Engineer: The target is CheD, a probable chemoreceptor glutamine deamidase from Campylobacterales.

Its sequence is: MIILGHKDGSIEKISNNLSTQVIKGYRAHTVIGGEFAVSSDDDNVAFKTLLGSCVAIMFYDTAKKIKAMNHFLLPTTSNSNEDMKYGLYSVEAMLNEMYKLGCQKKDLRAKISGGADIMQLMASSINSIGHRNVEFAKDFCKSEGFKILSEHTRGDHARLILMTNDFETFIKVTNKNETDSKVIQEEKSLQVEITKAPVLKEYVGGVDLFGNDPEPAPEMDIELF

The starting design, a 63-residue minibinder, is: MKILRKIYKFTLKVLDFLADIYYFLIEKYPKTKLGKKLIKKIYKLREKVNKFQNKVQEKIFKN

The predicted pose of the binder on its target:
């Protein structure tokens, strides 16, 4: 069974991966921008994603043998607090599905990948979209107490990630400008979609985490990681 | 490549162990001089292992 989280906040449970693609003996499921997937290792499903400036946060419960992957991009609006609320919801939605399956925070391990500097923004490498996404992911994990095992972040090209059983991850940097160009277009479309559609705000309305006093952005502490 | 995957799996165990030490030190000894030094050393060691693992993973896909 694969649990899919969609851009609109809906959760879908599928009994089979409908993809005909098999990679390394796994049925491969592609996690697209704005989505997440959760599956048990027993279902023999691998998650793959292609990342430009977007980030994948991967979680694995070592006791339950349950894997999760998202593919997210922080919106770039004039309201930084609202952008951060979107990021928080996206990761929390994935974690909530893991907790429903009996995962426990103490058993979770994280990996972070993506955040290449391929999208033209007005910023230096420190202020790039990729940097902003990576720092959000790292700060979320640190502030919530999740153990980050490894990172494969930044760089100048898109990368393909394959997450298989036992928290194995495989990484291919594309080194192809054509692939980078396609990823940039997909990420621009995603950025427009997440800034125009307040769907996630409506889903949080039952638990008004974002209706309270806006919190400042998570404090970065480079000494901790 | 079976050897490269064995090396990758070993580095994953090393990173898991280093993460456990790192988060233990941050919880117990974040403010002492010795604690700050150990946290920094573990962080640097983790970064070295992580860079090595990344190179191994990229070679596995290349082949």
């Amino acid at each position: 069974m694969i649990i899919l989280g969609h851009k609109d906040g809906s959760i879908e449970k599928i009994s089979n991966n409908l993809s005909t693609q098999v990679i390394k003996g796994y049925r491969a499921h592609t996690v697209i921008g704005g989505e997440f997937a959760v599956s048990s290792d027993d279902d023999n499903v691998a998650f793959k994603t292609l990342l430009g400036s977007c980030v994948a946060i991967m979680f694995y419960d070592t006791a339950k043998k349950i894997k999760a992957m998202n593919h997210f991009l922080l919106p770039t609006t004039s309201n930084s607090n609202e952008d951060m609320k979107y990021g928080l919801y996206s990761v929390e939605a994935m974690l909530n599905e893991m907790y429903k399956l009996g995962c426990q925070k103490k058993d979770l391990r994280a990996k972070i990948s993506g955040g290449a500097d391929i999208m033209q923004l007005m910023a230096s490498s420190i202020n790039s979209i990729g940097h902003r996404n990576v720092e959000f992911a790292k700060d979320f994990c640190k502030s919530e107490g999740f153990k980050i095992l490894s990172e494969h972040t930044r760089g100048d090209h898109a990368r393909l990630i394959l997450m298989t059983n036992d928290f194995e991850t495989f990484i291919k940097v594309t080194n192809k400008n054509e692939t980078d160009s396609k990823v940039i277009q997909e990420e621009k479309s995603l950025q427009v979609e997440i800034t125009k559609a307040p769907v996630l705000k409506e889903y949080v309305g039952g638990v008004d985490l974002f209706g309270n006093d806006p919190e400042p952005a998570p404090e970065m502490d480079i000494e901790l990681f | 490549m079976k050897i490269l995957r064995k090396i990758y799996k070993f580095t994953l165990k090393v990173l898991d162990f280093l993460a456990d030490i790192y988060y233990f030190l941050i919880e117990k000894y974040p403010k002492t001089k010795l604690g700050k030094k150990l946290i920094k050393k573990i962080y640097k060691l983790r970064e070295k292992v992580n860079k090595f693992q990344n190179k191994v993973q990229e070679k596995i896909f290349k082949n």

Where does it sit?

Analyst: Its two helices lie against strands and loops around target R109, K111, F146 to H152 and D166 to V173. All structures and binding effects here are computed predictions, not laboratory measurements.

Engineer: Binder N63, at the chain's end, has no stable target contact. Does the N63→Q mutant bind more tightly than the start?

Analyst: No, it is predicted to bind about as tightly. Glutamine finds no partner either, so the start remains the running best.

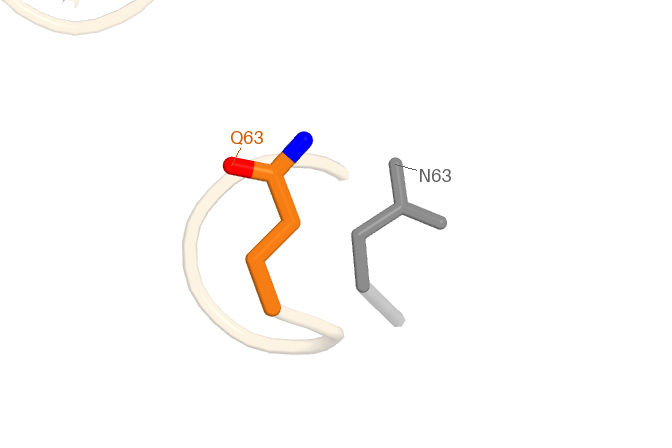
N63→Q, with the old side chain gray and the new one orange; target residues, otherwise blue, are too distant to appear. Each close-up shows one of several predicted models, with close polar atoms joined by dashes; some don't hold up in repeat predictions, and the text doesn't count them.

Engineer: Binder I26, in helix 1, also lacks a lasting contact. Would I26→M leave binding unaffected?

Analyst: Yes, essentially unaffected in the prediction. Methionine gains no hold, and binder Y23 loses its hydrogen bond to the target F146 backbone at no apparent cost.

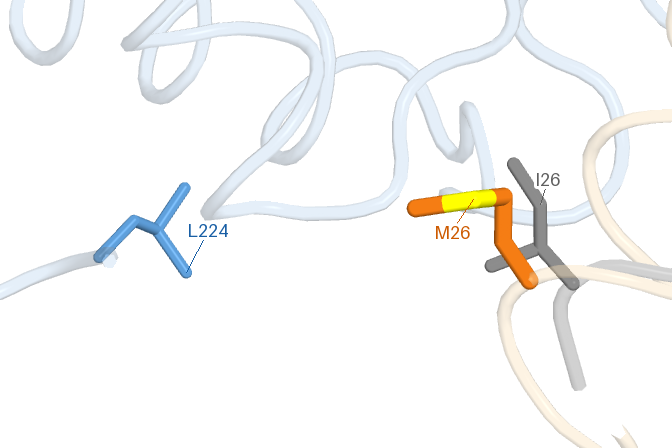
I26→M, with target L224.

Engineer: Binder Y22 rests against target F225 and hydrogen-bonds to its backbone. Would Y22→I strengthen the grip?

Analyst: No, predicted binding stays roughly where it is. The mutant cannot be placed reliably, so contacts don't explain this tolerance.

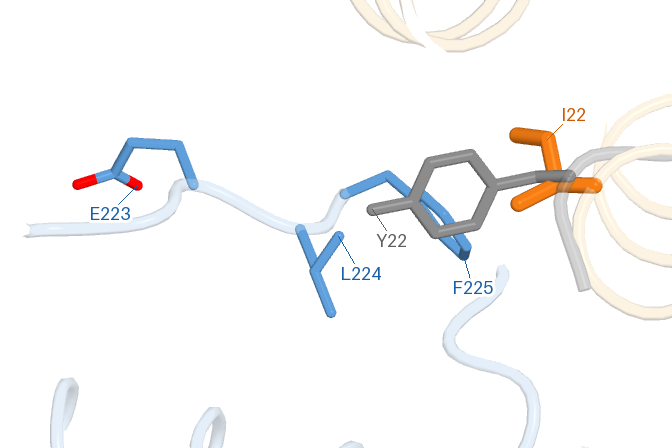
Y22→I, with target E223, L224 and F225.

Engineer: Binder K9, in helix 1, forms a salt bridge with target E168. Does K9→N bind more tightly than the running best?

Analyst: No, modelled binding is about equal. Asparagine only grazes target E168, suggesting that the bridge contributes little.

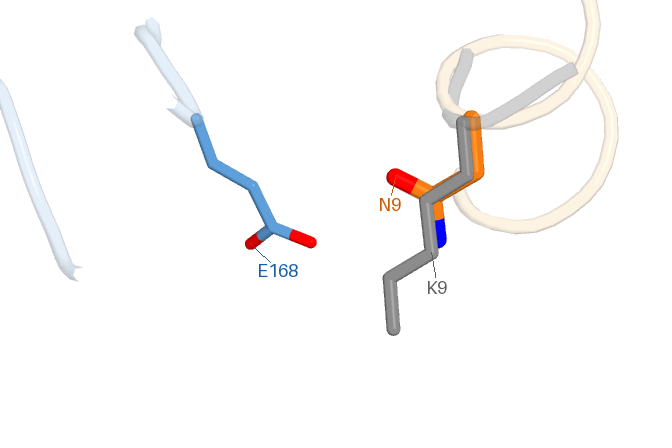
K9→N, with target E168.

Engineer: Binder L12, a turn along, brushes target K111, L149, D166 and F167. Is it true that L12→W leaves binding unaffected?

Analyst: Yes, the prediction hardly moves. Tryptophan settles against target L149 and F167, but extra hydrophobic bulk here apparently brings no net benefit.

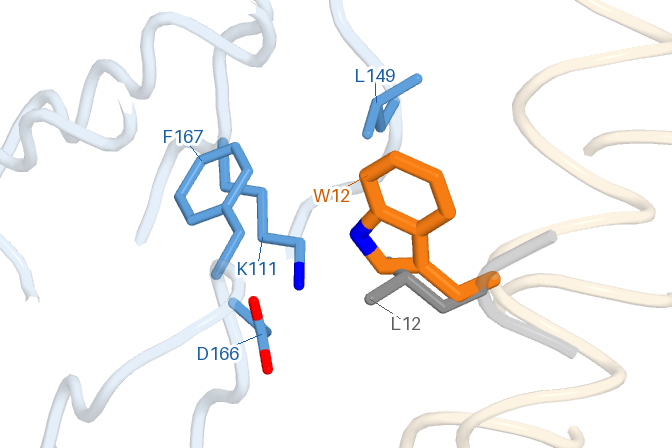
L12→W, with target K111, L149, D166 and F167.

Engineer: Would K9→E, reversing the binder charge that pairs with target E168, strengthen the grip?

Analyst: No, computed binding stays about level. Glutamate sits near the like charge of target E168, while binder Y23 gains a hydrogen bond to the target I148 backbone. Water may screen the repulsion. The start is still the running best.

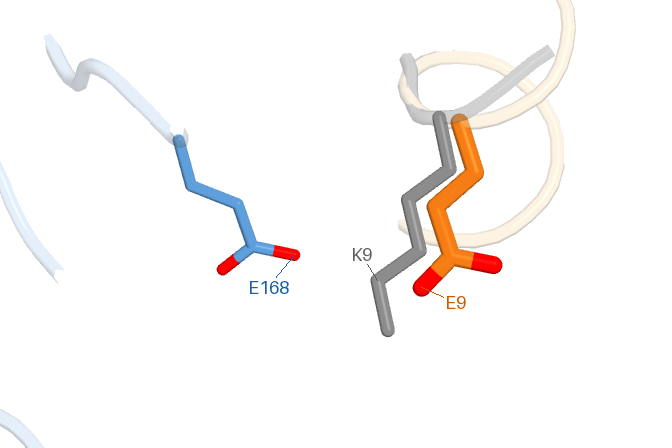
K9→E, with target E168.

Engineer: Binder Q57, in helix 2, hydrogen-bonds to the backbone and side chain of target T169 and leans on I171. Does Q57→N bind more tightly?

Analyst: Yes, it is predicted to, and it becomes the running best. Asparagine keeps the backbone bond, loses the side-chain one, and lies against target F170 as well as I171. Binder F61 gains contact with target K24, and binder Y23 switches its backbone bond from target F146 to I148. The shorter amide may let the helix sit closer.

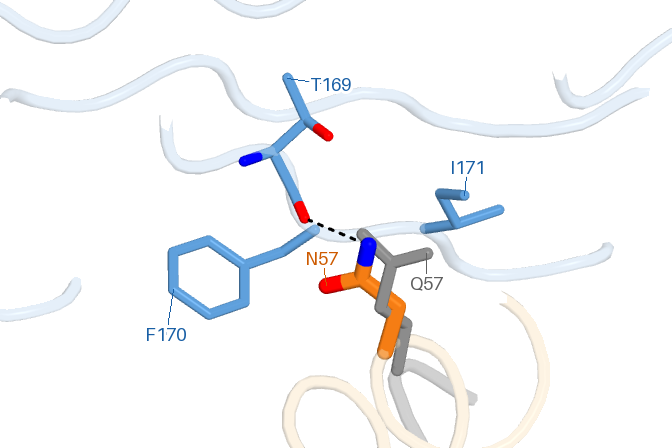
Q57→N, with target T169, F170 and I171.

Engineer: Binder Y23, in helix 1, now has that bond to target I148 and rests on K147. Would Y23→F leave binding unaffected?

Analyst: No, predicted binding drops, so tyrosine stays. Phenylalanine still meets target K147 but cannot make the hydrogen bond, and new contacts elsewhere don't compensate. The hydroxyl seems useful, though not necessarily through that bond alone.

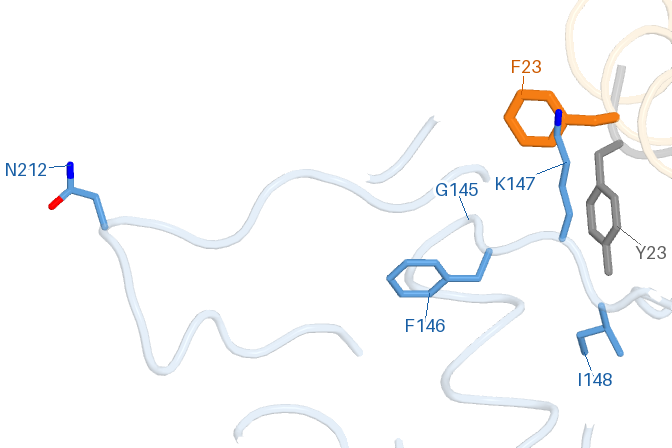
Y23→F, with target residues including F146, K147 and I148.

Engineer: Binder A19, mid-helix 1, only just reaches target I148 and L149. Would A19→L strengthen the grip?

Analyst: Yes, modelled binding strengthens greatly, making this the running best. Leucine nestles against target K147, I148 and L149, probably filling space that alanine leaves empty. The binder also shifts: its Y8 meets target F170 and its R46 bonds to the target L149 backbone, while its D20 loses a salt bridge to target K147 and its Y23 loses the backbone bond.

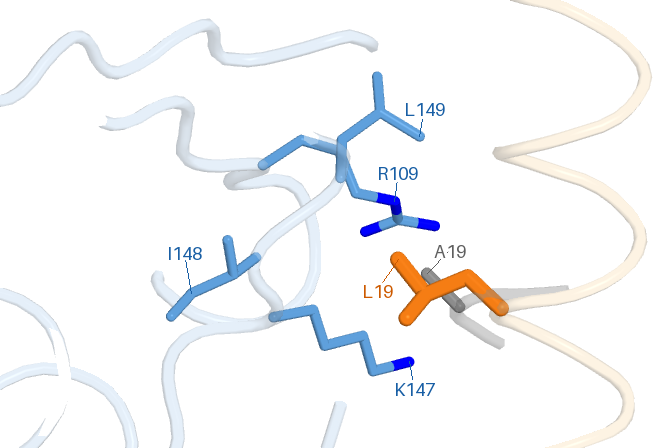
A19→L, with target R109, K147, I148 and L149.

Engineer: In this pose, binder Y23 simply lies against target K147. Does Y23→F bind more tightly than the new running best?

Analyst: No, far less tightly, by prediction. The ring stays on target K147, but binder D20 trades target R109 for K147, and binder Y8 and R46 lose their newly gained contacts. The hydroxyl again seems to matter, although with no hydrogen bond of its own to lose, the local contacts don't explain why.

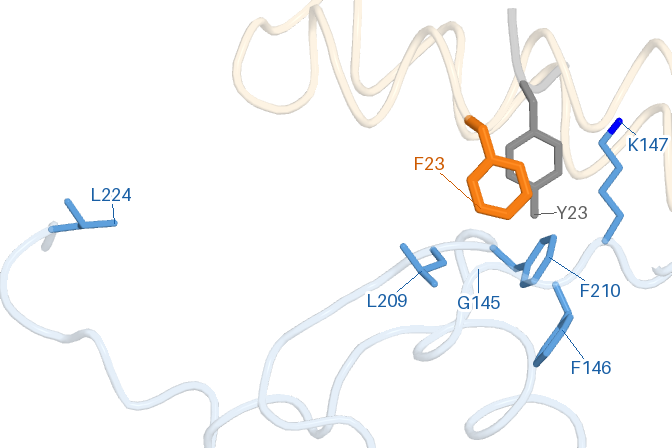
Y23→F, with target residues including G145, F146 and K147.

Engineer: Binder L19 sits against target K147, I148 and L149. Is it true that L19→H leaves binding unaffected?

Analyst: No, predicted binding falls sharply, and leucine stays. There is no trustworthy pose to inspect, but a rigid, polar ring plausibly suits this patch less than an aliphatic chain does.

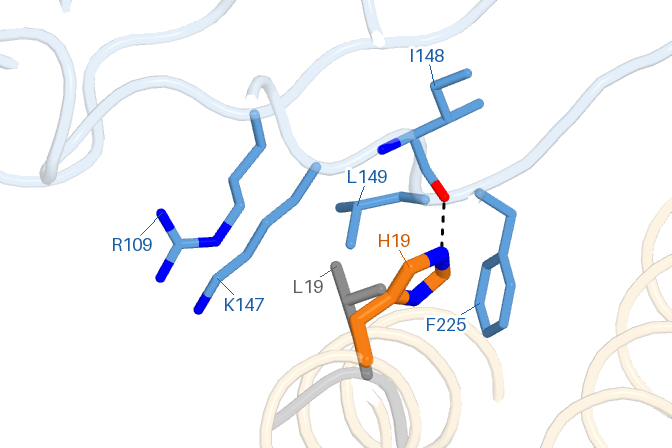
L19→H, with target R109, K147, I148, L149 and F225.

Engineer: Binder I39, in helix 2, grazes target I222. Would I39→L strengthen the grip?

Analyst: No, the modelled grip is far weaker. Leucine makes no stable target contact, but losing so faint a touch hardly explains the drop. Isoleucine's shape might matter to how the binder's helices fit together.

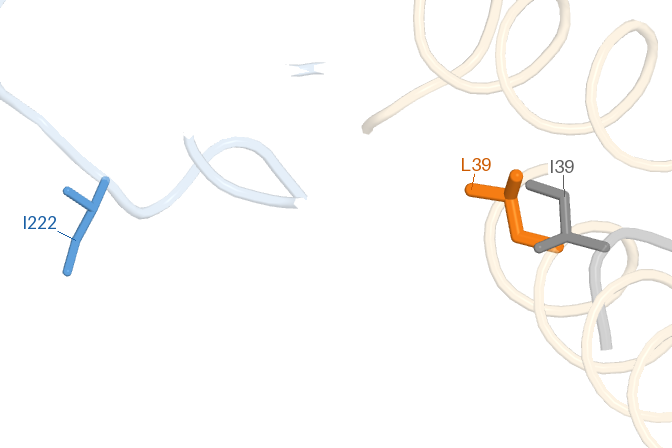
I39→L, with target I222.

Engineer: Further along, binder N50 lies on target S150 and hydrogen-bonds to the E151 backbone. Does N50→K bind more tightly?

Analyst: No, it is expected to bind far less tightly, so asparagine stays. The mutant's placement is uncertain. A long, charged lysine probably cannot reproduce the short amide's fit against the strand.

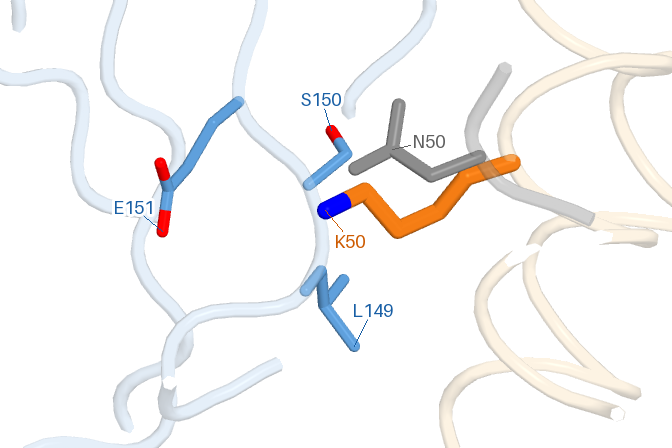
N50→K, with target L149, S150 and E151.

Engineer: Binder L12 now rests on target L149. Would L12→D leave binding unaffected?

Analyst: No, predicted binding rises, and this becomes the running best. Aspartate forms a salt bridge with target K111. The pose shifts, bringing binder K9 to target D166 and binder L15 onto target L149, while binder Y8 leaves target F170 and binder D20 loses target R109. Since tryptophan brings no gain on the starting design, charge pairing seems more useful here than bulk.

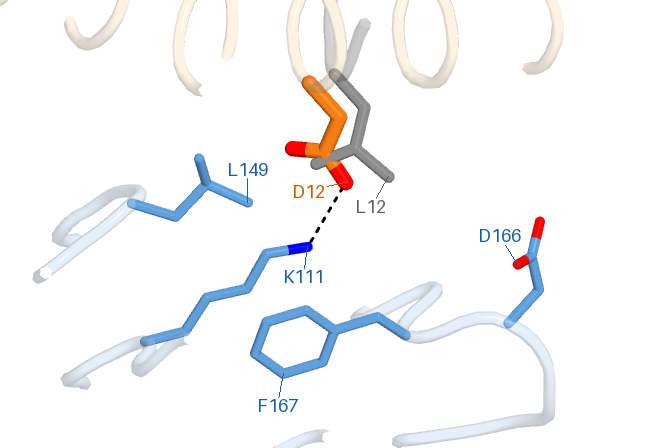
L12→D, with target K111, L149, D166 and F167.

Engineer: With binder L15 against target L149, would L15→I strengthen the grip?

Analyst: No, computed binding stays roughly the same, so the change isn't kept. Isoleucine also touches target L149, although binder L19 loses its contact there. Either aliphatic shape appears adequate.

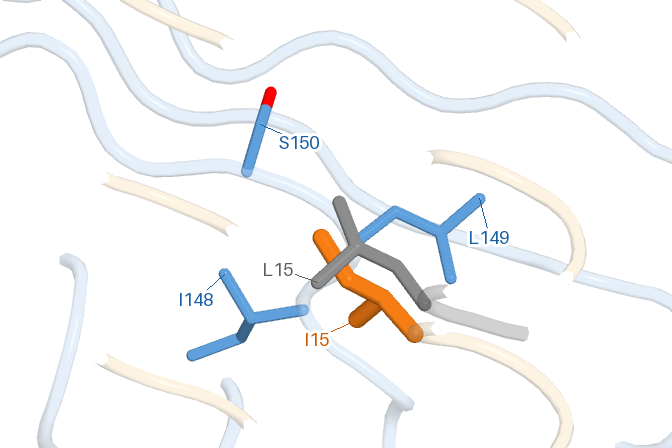
L15→I, with target I148, L149 and S150.

Engineer: Binder K9 now forms a salt bridge and a backbone hydrogen bond with target D166, and touches E168. Does K9→R bind more tightly?

Analyst: No, about as tightly in the prediction, so lysine stays. Arginine bridges to both target D166 and E168 but loses the backbone bond. As with asparagine and glutamate, the position seems permissive.

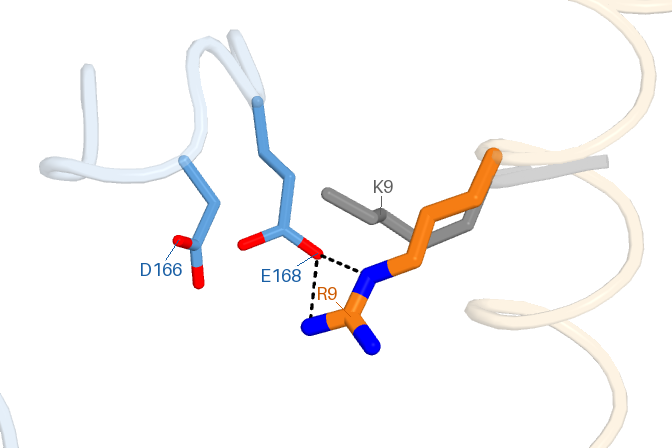
K9→R, with target D166 and E168.

Engineer: Which design comes out best overall?

Analyst: The one carrying Q57→N, A19→L and L12→D. It is predicted to bind far better than the start, with a confidently modelled interface.

Its sequence is: MKILRKIYKFTDKVLDFLLDIYYFLIEKYPKTKLGKKLIKKIYKLREKVNKFQNKVNEKIFKN

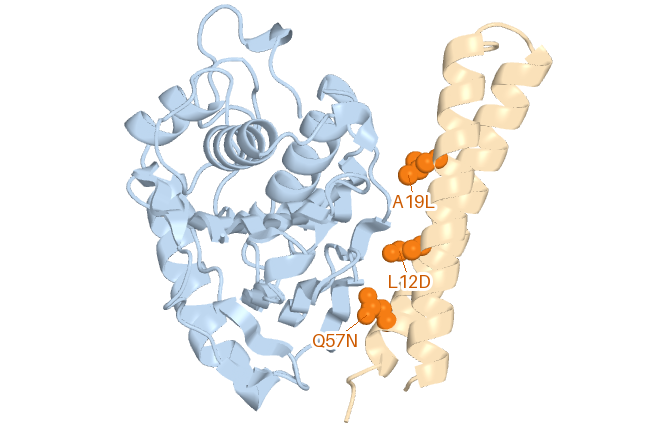
The final complex, with the target pale blue, the binder pale orange and side chains that differ from the start as orange spheres.

Engineer: What does this target want from a binder?

Analyst: On helix 1, the predictions favor aliphatic side chains around target L149, especially leucine at binder position 19, supported by leucine or isoleucine at 15. Acids border that patch: binder D12, D16 and D20 pair with target K111, R109 and K147 respectively, though only position 12 is tested directly. Binder position 23 favors tyrosine.

On helix 2, they favor short amides that reach the target's backbone, with binder N50 bonding to target E151 and binder N57 to target T169 and I171. Binder N54 also bonds to target E151, and binder I60 and F61 cover target F170, but these positions are untested.

The predictions argue against histidine at binder position 19, phenylalanine at 23, lysine at 50 and leucine at 39, so even conservative swaps can be costly. They show little to gain from bulk at 12 or from changing the charge at 9.